The surface that this nanobody covers on its target, the bacterial twitching motility protein PilT, is formed by two helical stretches and the loops beside them. It offers a patch of hydrophobic side chains, bordered by exposed backbone and an aspartate.

The target sequence is: MRYLLDTHIFLWWIVDQPKLSAAAKCVIAAPDHEMYVSAASTWEMIIKSVIGKLSLPPSPEEFIRDQLRINRMLPLPITIEHSLTLATLPMIHKDPFDRMLIAQTIFEEMVLITDDPVIKNYQVNVFPSC

The starting nanobody is: EVQLVESGGGVVQPGGSLRLSCAASGFTLSNRFMYWYRQAAGIERELIASIYSRDYTTYVDSVKGRFTISRDNSENTMYLQMNSLRAEDTGLYYCASAPITWDGDPEGAGYWGQGTLVTVSS

Co-folded model of the target and the binder:
Amino acid sequence: MRYLLDTHIFLWWIVDQPKLSAAAKCVIAAPDHEMYVSAASTWEMIIKSVIGKLSLPPSPEEFIRDQLRINRMLPLPITIEHSLTLATLPMIHKDPFDRMLIAQTIFEEMVLITDDPVIKNYQVNVFPSC
Amino acid sequence: EVQLVESGGGVVQPGGSLRLSCAASGFTLSNRFMYWYRQAAGIERELIASIYSRDYTTYVDSVKGRFTISRDNSENTMYLQMNSLRAEDTGLYYCASAPITWDGDPEGAGYWGQGTLVTVSS
């Protein structure tokens, strides 16, 4: 099963956040599941780090690379087909990073791990994180 | 009050071993990101070892295979086992806990110890 992590779910996982449900932790930890982190999420994290809204201990880029490797998480690049899939999304959610994650989840036929209740209003497979 | 207190530094011959301790008080270090830094004279602090949530560890190349970071949650203490010490390992060793904050939401505060001196000389 291929899963795509919401940006803050990735951050919750790496800090072992109690709000992340036991079921979500089991899915993320299972060695036979493929956990993806989108370039949209790394882009968002770098922007927020640069503007001071996200603080990461090592250099942000080295930290993110290390966490992907340590947690056996697979990178998901953004493709033209992903961006074109945005045209099919209703204008429910306004955050462009979240909209890209939804589009990628649909196009790639993945399951999105998230706690965002607004995302359930899309035709997308969701695994609840809380 | 939150404190990180290092101990275990000293003078050792090349090839020797030391075990540094970092005792935490005022917070629980389990699942926190914890680090060892070292600072040689006239040089900026260098991150040398990290322990993350679920006890995943990373090392810089210069210490890989010689140093081991670990923690004992029951004693709220982090360790650095240093084997096969070299003259270039001489320096002041700091433990640290660095926060991850998201949109101003504190997942933890950043703390530093005072440092413990390690001297490797013949």

All structures and binding outcomes here are a computer model's assessment of the interface, not measurements. Residues are numbered sequentially along each chain, without an antibody scheme. Each mutant is compared with its parent, the best design so far, and its changes are kept only if it does better.

What happens if we make N31V and S53Y together? The binder's Asn31, in CDR1, hydrogen-bonds to target Asp16, while Ser53, in CDR2, bonds to the backbone of target Ile14 and rests against Val15. Computed binding goes down. The mutant cannot be placed reliably on the target, so although lost hydrogen bonds are a plausible cause, neither change can be singled out.

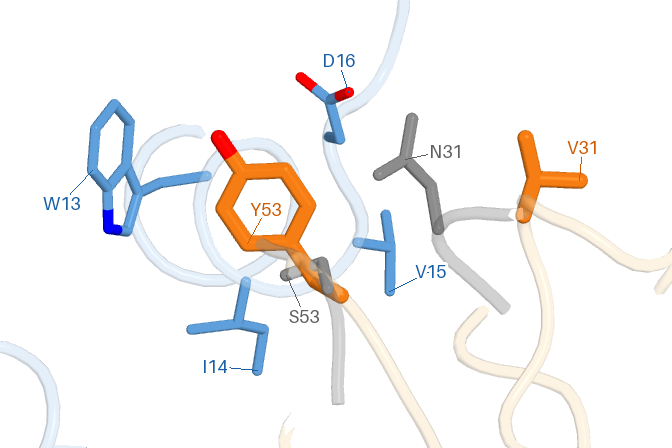
S53Y and N31V are shown near target Trp13, Ile14, Val15 and Asp16, with old side chains gray, new ones orange and target residues blue. Only one of the repeated predictions is pictured each time, with dashes for its possible hydrogen bonds; the text goes by what most predictions agree on, which may be fewer bonds.

How about S53E with T101Y? Ser53 holds the backbone of target Ile14, and Thr101, in CDR3, pairs its own backbone with that of target Ser55. Predicted affinity is lower, and again the binding arrangement is uncertain. Either the new charge or the bulky ring could be hard to accommodate.

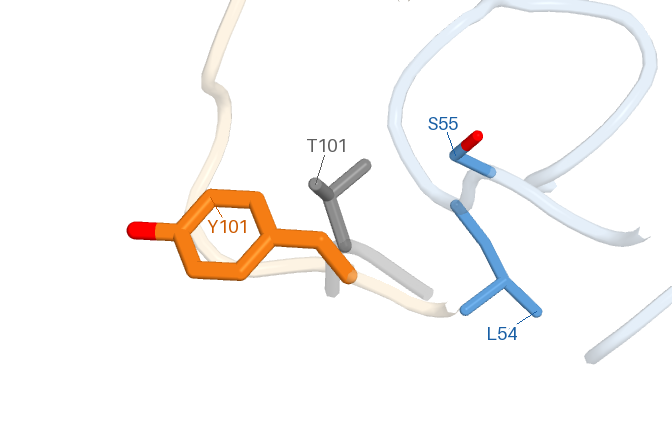
T101Y is shown beside target Leu54 and Ser55.

What does A98F do? Ala98, in CDR3, only grazes target Pro57. Predicted binding is improved, and this mutant becomes the parent. Phe98 lies against target Pro57 and Pro58, although the binder's Trp102 loses contact with target Lys48. Aromatic rings stack well against prolines, which probably explains the gain.

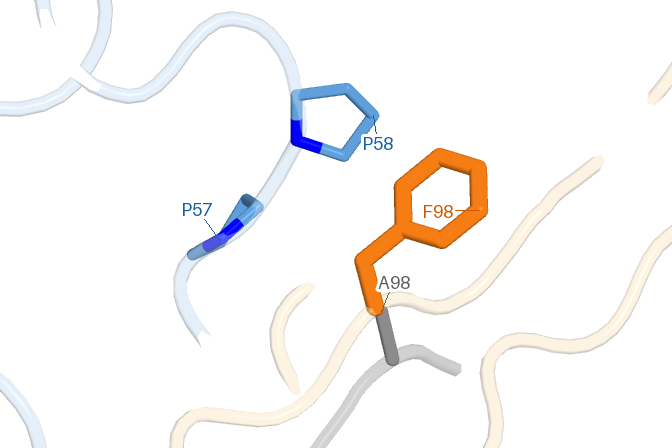
A98F is shown with target Pro57 and Pro58.

What should we expect from Y56H? Tyr56, in CDR2, leans on target Ile70 and Asn71. Predicted binding is essentially unchanged, so tyrosine stays. The histidine still meets Ile70 but not Asn71, suggesting that a smaller ring supplies the contact that matters here.

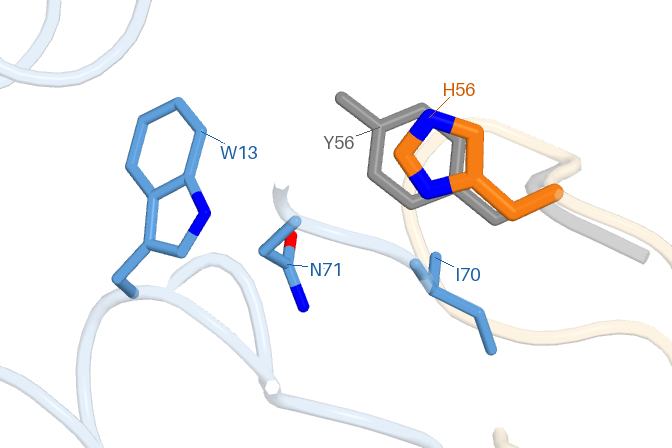
Y56H is shown with target Trp13, Ile70 and Asn71.

What follows from R54K? The binder's Arg54 lies against target Trp13 and Asp16, hydrogen-bonding to the backbone of the first and forming a salt bridge with the second. It also sits near the like charge of target Lys25. Predicted affinity is far lower, and no dependable model of the complex emerges. Since lysine keeps the charge, the likely loss is arginine's flat guanidinium group, which can stack and donate hydrogen bonds in several directions.

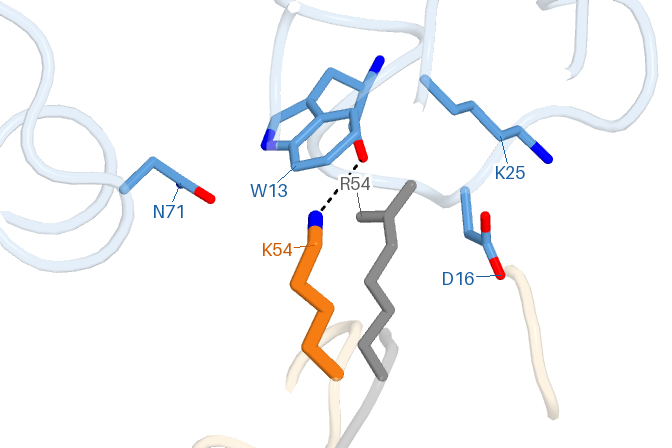
R54K is shown among target Trp13, Asp16, Lys25 and Asn71.

What if CDR3 takes both P99A and P106L? Pro99 only brushes target Ser55, and Pro106 has no lasting contact with the target. Computed binding goes up, and both changes pass into the parent. Ala99 still just skims target Ser55, and Leu106 lightly touches Gly52 and Ser55. Meanwhile the binder's Phe33 leaves target Val15, and its Ile100 leaves target Ile14. These contacts do not explain the gain, though removing prolines may let the loop settle differently.

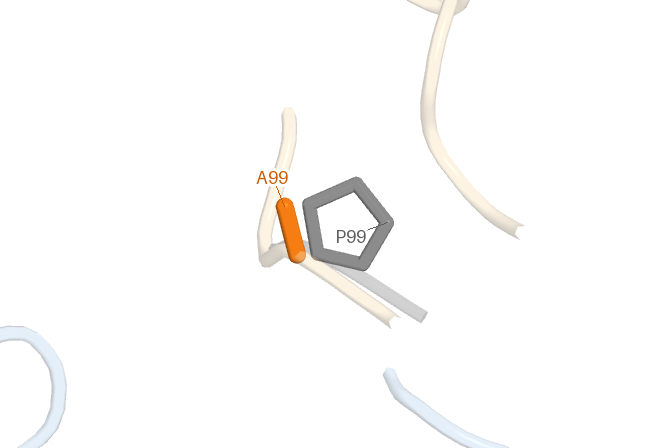
P99A is shown with no target residue close enough to be drawn.

How does S53N fare? In this parent, Ser53 hydrogen-bonds to the backbone of target Ile14. The predicted effect is about neutral, and serine is retained. Asparagine makes the same bond, which may be why it serves equally well. Nearby, the binder's Tyr52 gains a hydrogen bond to target Asp66, while its Thr58 slips off target Ile70.

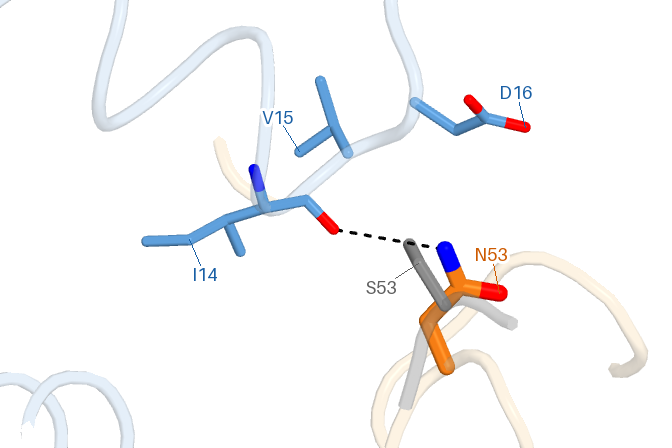
S53N is shown beside target Ile14, Val15 and Asp16.

And R54G? The binder's arginine engages target Trp13 and pairs with the charge of Asp16. Predicted binding is reduced. Glycine makes no stable contact, and the binder's Tyr52, Ser53 and Thr58 lose their holds on target Phe63, Ile14 and Ile70, respectively. The arginine seems to help seat the rest of CDR2.

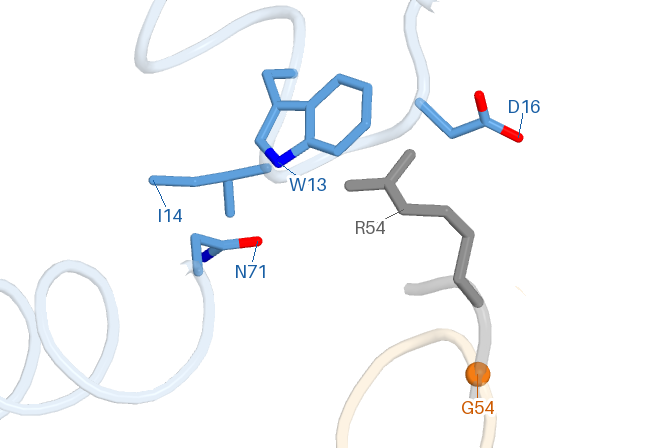
R54G is shown with target Trp13, Ile14, Asp16 and Asn71.

What comes of combining Y52A and I100V? The binder's Tyr52 covers target Phe63 and Ile70, and its Ile100 nestles among target Val15, Leu56 and Phe63. Computed binding goes down sharply. Ala52 scarcely reaches target Gln67, while Val100 meets target Leu11 and Val15, so neither now touches Phe63. Poorer filling of the hydrophobic patch is the likely cause, but we cannot divide the loss between the changes.

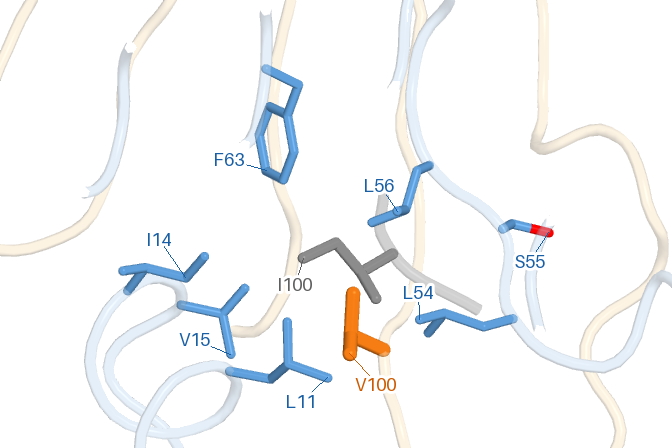
I100V is shown among target Leu11, Ile14, Val15, Leu56 and Phe63.

How does Y56H behave in the present parent? Here the binder's Tyr56 rests on target Ile70. Predicted affinity stays about level, and the change is set aside. His56 preserves that contact, and the binder's Phe33 regains target Val15. Once more, either ring appears adequate.

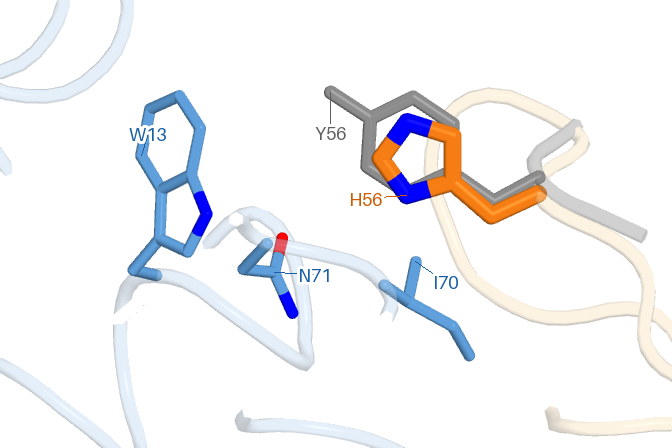
Y56H is shown near target Trp13, Ile70 and Asn71.

What about N31R and M34L, both in CDR1? Neither Asn31 nor Met34 touches the target consistently in this parent. The predicted effect is positive, making this mutant the new parent. Arg31 hydrogen-bonds to the backbone of target Asp16 and lies against Pro18, while Leu34 makes no regular contact. The binder's Ile100 takes over target Ile14 from Phe33, and its Arg54 sits less snugly on target Asp16 but keeps the salt bridge. The long reach of Arg31 is an attractive explanation, yet an indirect contribution from Leu34 cannot be excluded.

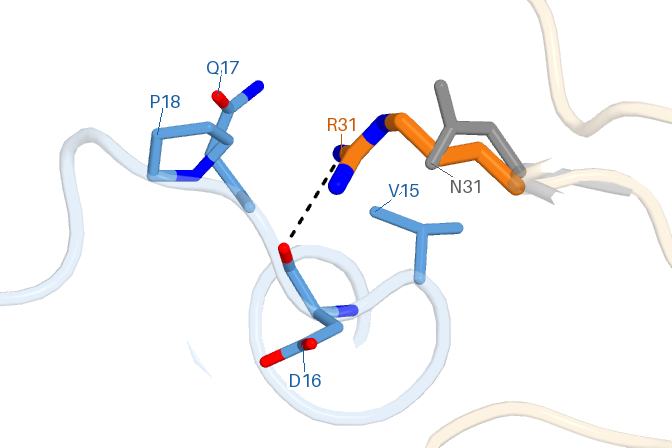
N31R is shown with target Val15, Asp16, Gln17 and Pro18.

Where does R54V take us? The binder's Arg54 still bonds to the backbone of target Trp13 and bridges to Asp16. Predicted affinity is lower. Valine finds no steady partner, and contacts shift elsewhere, with the binder's Phe33 gaining target Ile14 and Val15 and its Thr58 losing Ile70. A short hydrocarbon presumably cannot replace arginine's reach and polar bonds.

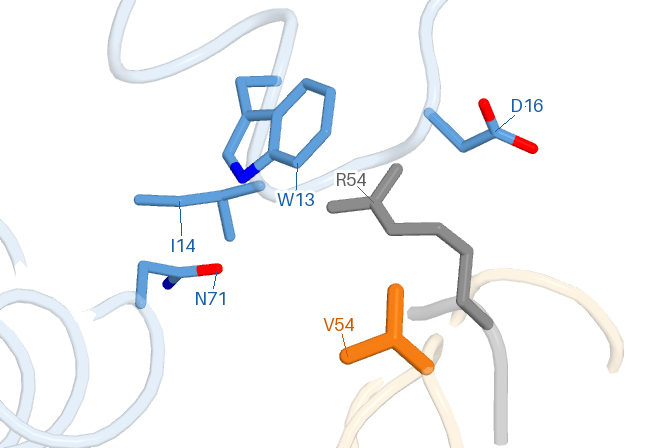
R54V is shown with target Trp13, Ile14, Asp16 and Asn71.

Suppose we pair S53P with Y56H? The binder's Ser53 bonds to the backbone of target Ile14, and its Tyr56 touches target Ile70. The predicted effect is negative. His56 keeps its contact, but Pro53, which cannot donate a hydrogen bond, settles against target Val15. The binder's Arg31 and Arg54 also lose their bonds to the target backbone, and its Tyr52 leaves target Phe63. Since Y56H was neutral in earlier parents, suspicion falls on the proline.

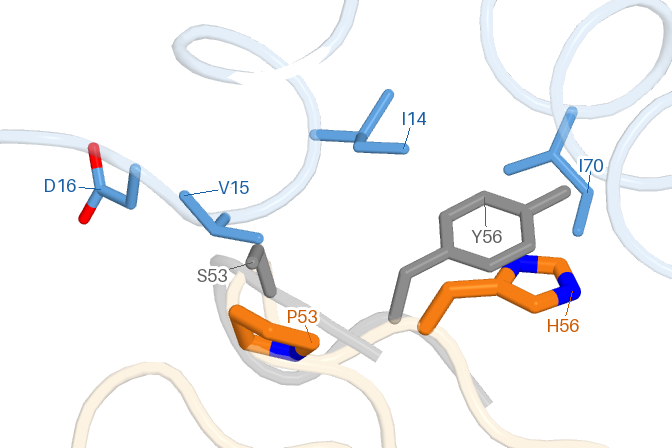
S53P and Y56H are shown with target Ile14, Val15, Asp16 and Ile70.

What, then, does S53P do alone? Serine's contact is again its bond to the backbone of target Ile14. Computed binding goes down. Proline trades that bond for contact with target Val15, the binder's Arg54 loses its bond to target Trp13, and its Tyr52 and Thr58 come away from target Phe63 and Ile70. In this setting, proline appears to disturb its CDR2 neighbours.

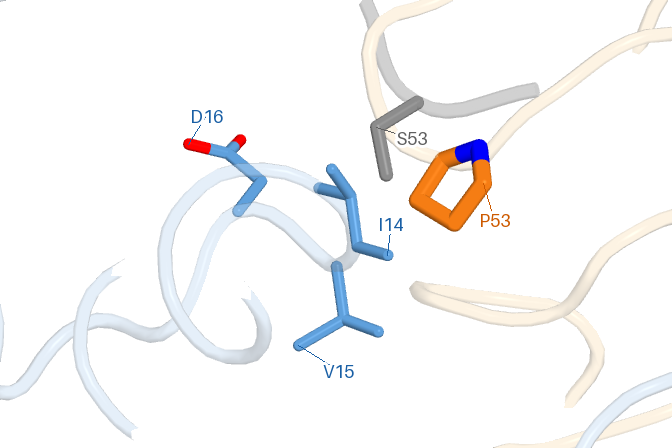
S53P is shown beside target Ile14, Val15 and Asp16.

How do Y52F and F98W play out together? The binder's Tyr52 contacts target Phe63 and Ile70, and its Phe98 covers target Pro57 and Pro58. Predicted binding is reduced. Trp98 keeps both prolines and adds contact with target Leu56, including a hydrogen bond to its backbone. However, Phe52 touches only target Ile70, which the binder's Thr58 no longer reaches. The CDR2 losses may outweigh the additions, though either change could be responsible.

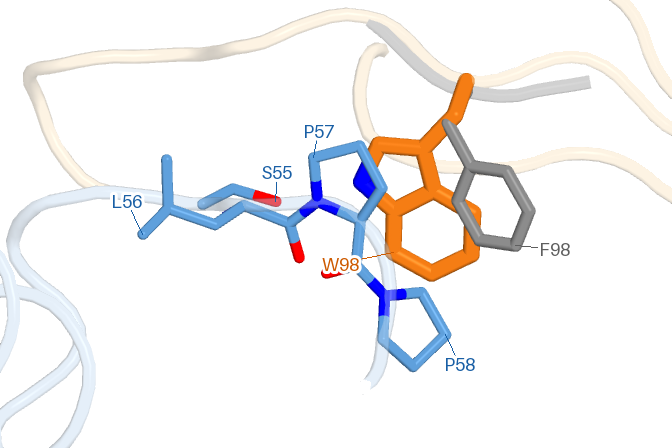
F98W is shown with target Ser55, Leu56, Pro57 and Pro58.

What happens when S53P comes with T101I? The binder's Ser53 and Thr101 bond to the backbones of target Ile14 and Ser55, respectively. Predicted binding is about unchanged, and the parent stands. Pro53 again rests on target Val15, with some contacts lost in CDR1 and CDR2. Ile101 keeps the backbone pairing and adds a further hydrogen bond to Ser55, while the binder's Phe98 spreads onto target Ser55 and Leu56. A closer CDR3 fit may offset the cost of proline.

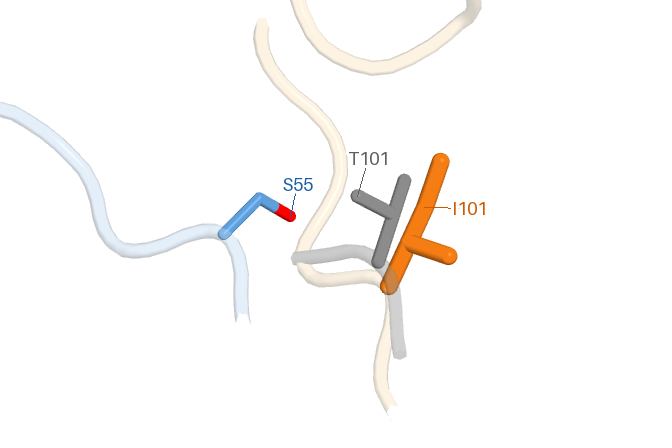
T101I is shown next to target Ser55.

And T101I by itself? The binder's Thr101 meets target Ser55 backbone to backbone. Computed binding holds roughly steady, so threonine remains. Ile101 again keeps the pairing and adds a bond through its backbone, and the binder's Trp102 and Leu106 gain target Val15 and Leu54, respectively. These extra contacts bring no clear benefit, so any help from isoleucine seems to depend on context.

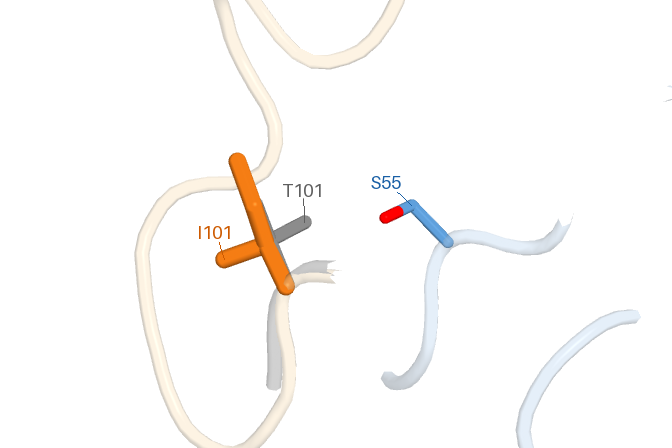
T101I is shown with target Ser55.

What would R31Q with Y35F do? The binder's Arg31 reaches the backbone of target Asp16 and the ring of Pro18, while its Tyr35 rests on target Pro57. Predicted affinity is lower. Phe35 still touches Pro57, but Gln31 has no persistent contact. That points toward the loss of arginine, although the missing tyrosine hydroxyl may also count.

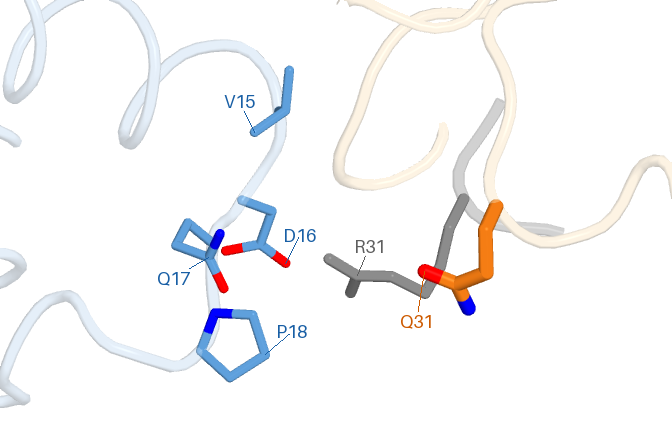
R31Q is shown with target Val15, Asp16, Gln17 and Pro18.

The best design overall carries N31R, M34L, A98F, P99A and P106L. Its predicted affinity is far higher than that of the starting nanobody, and its interface is modelled with confidence.

Its sequence is: EVQLVESGGGVVQPGGSLRLSCAASGFTLSRRFLYWYRQAAGIERELIASIYSRDYTTYVDSVKGRFTISRDNSENTMYLQMNSLRAEDTGLYYCASFAITWDGDLEGAGYWGQGTLVTVSS

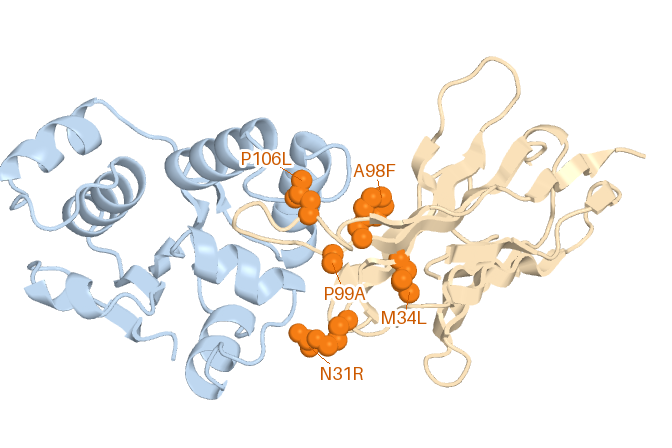
The whole final complex is shown with the target pale blue, the binder pale orange and the side chains that differ from the start as orange spheres.

So what does this target want from a binder? The predictions favor large hydrophobic side chains over its nonpolar patch: Phe33, Tyr35 and Phe98 around target Pro57, Ile100 among target Ile14, Val15, Leu56 and Phe63, and Tyr52 across target Phe63 and Ile70. At the polar rim they favor arginine at binder position 54 for target Trp13 and Asp16, a small hydrogen-bond donor such as serine or asparagine at 53, and probably arginine at 31. CDR3 pairs its backbone with target Lys53 and Ser55, and fares better with its prolines at 99 and 106 jointly replaced. Binder position 56 accepts tyrosine or histidine, and 101 accepts threonine or isoleucine.

The same predictions argue against replacing the binder's Arg54, even with lysine, and against shrinking Tyr52 and Ile100 together or combining Y52F with F98W. Proline at 53 is tolerated only alongside T101I, and bulky or acidic residues there remain suspect, having appeared only in double mutants with reduced predicted binding.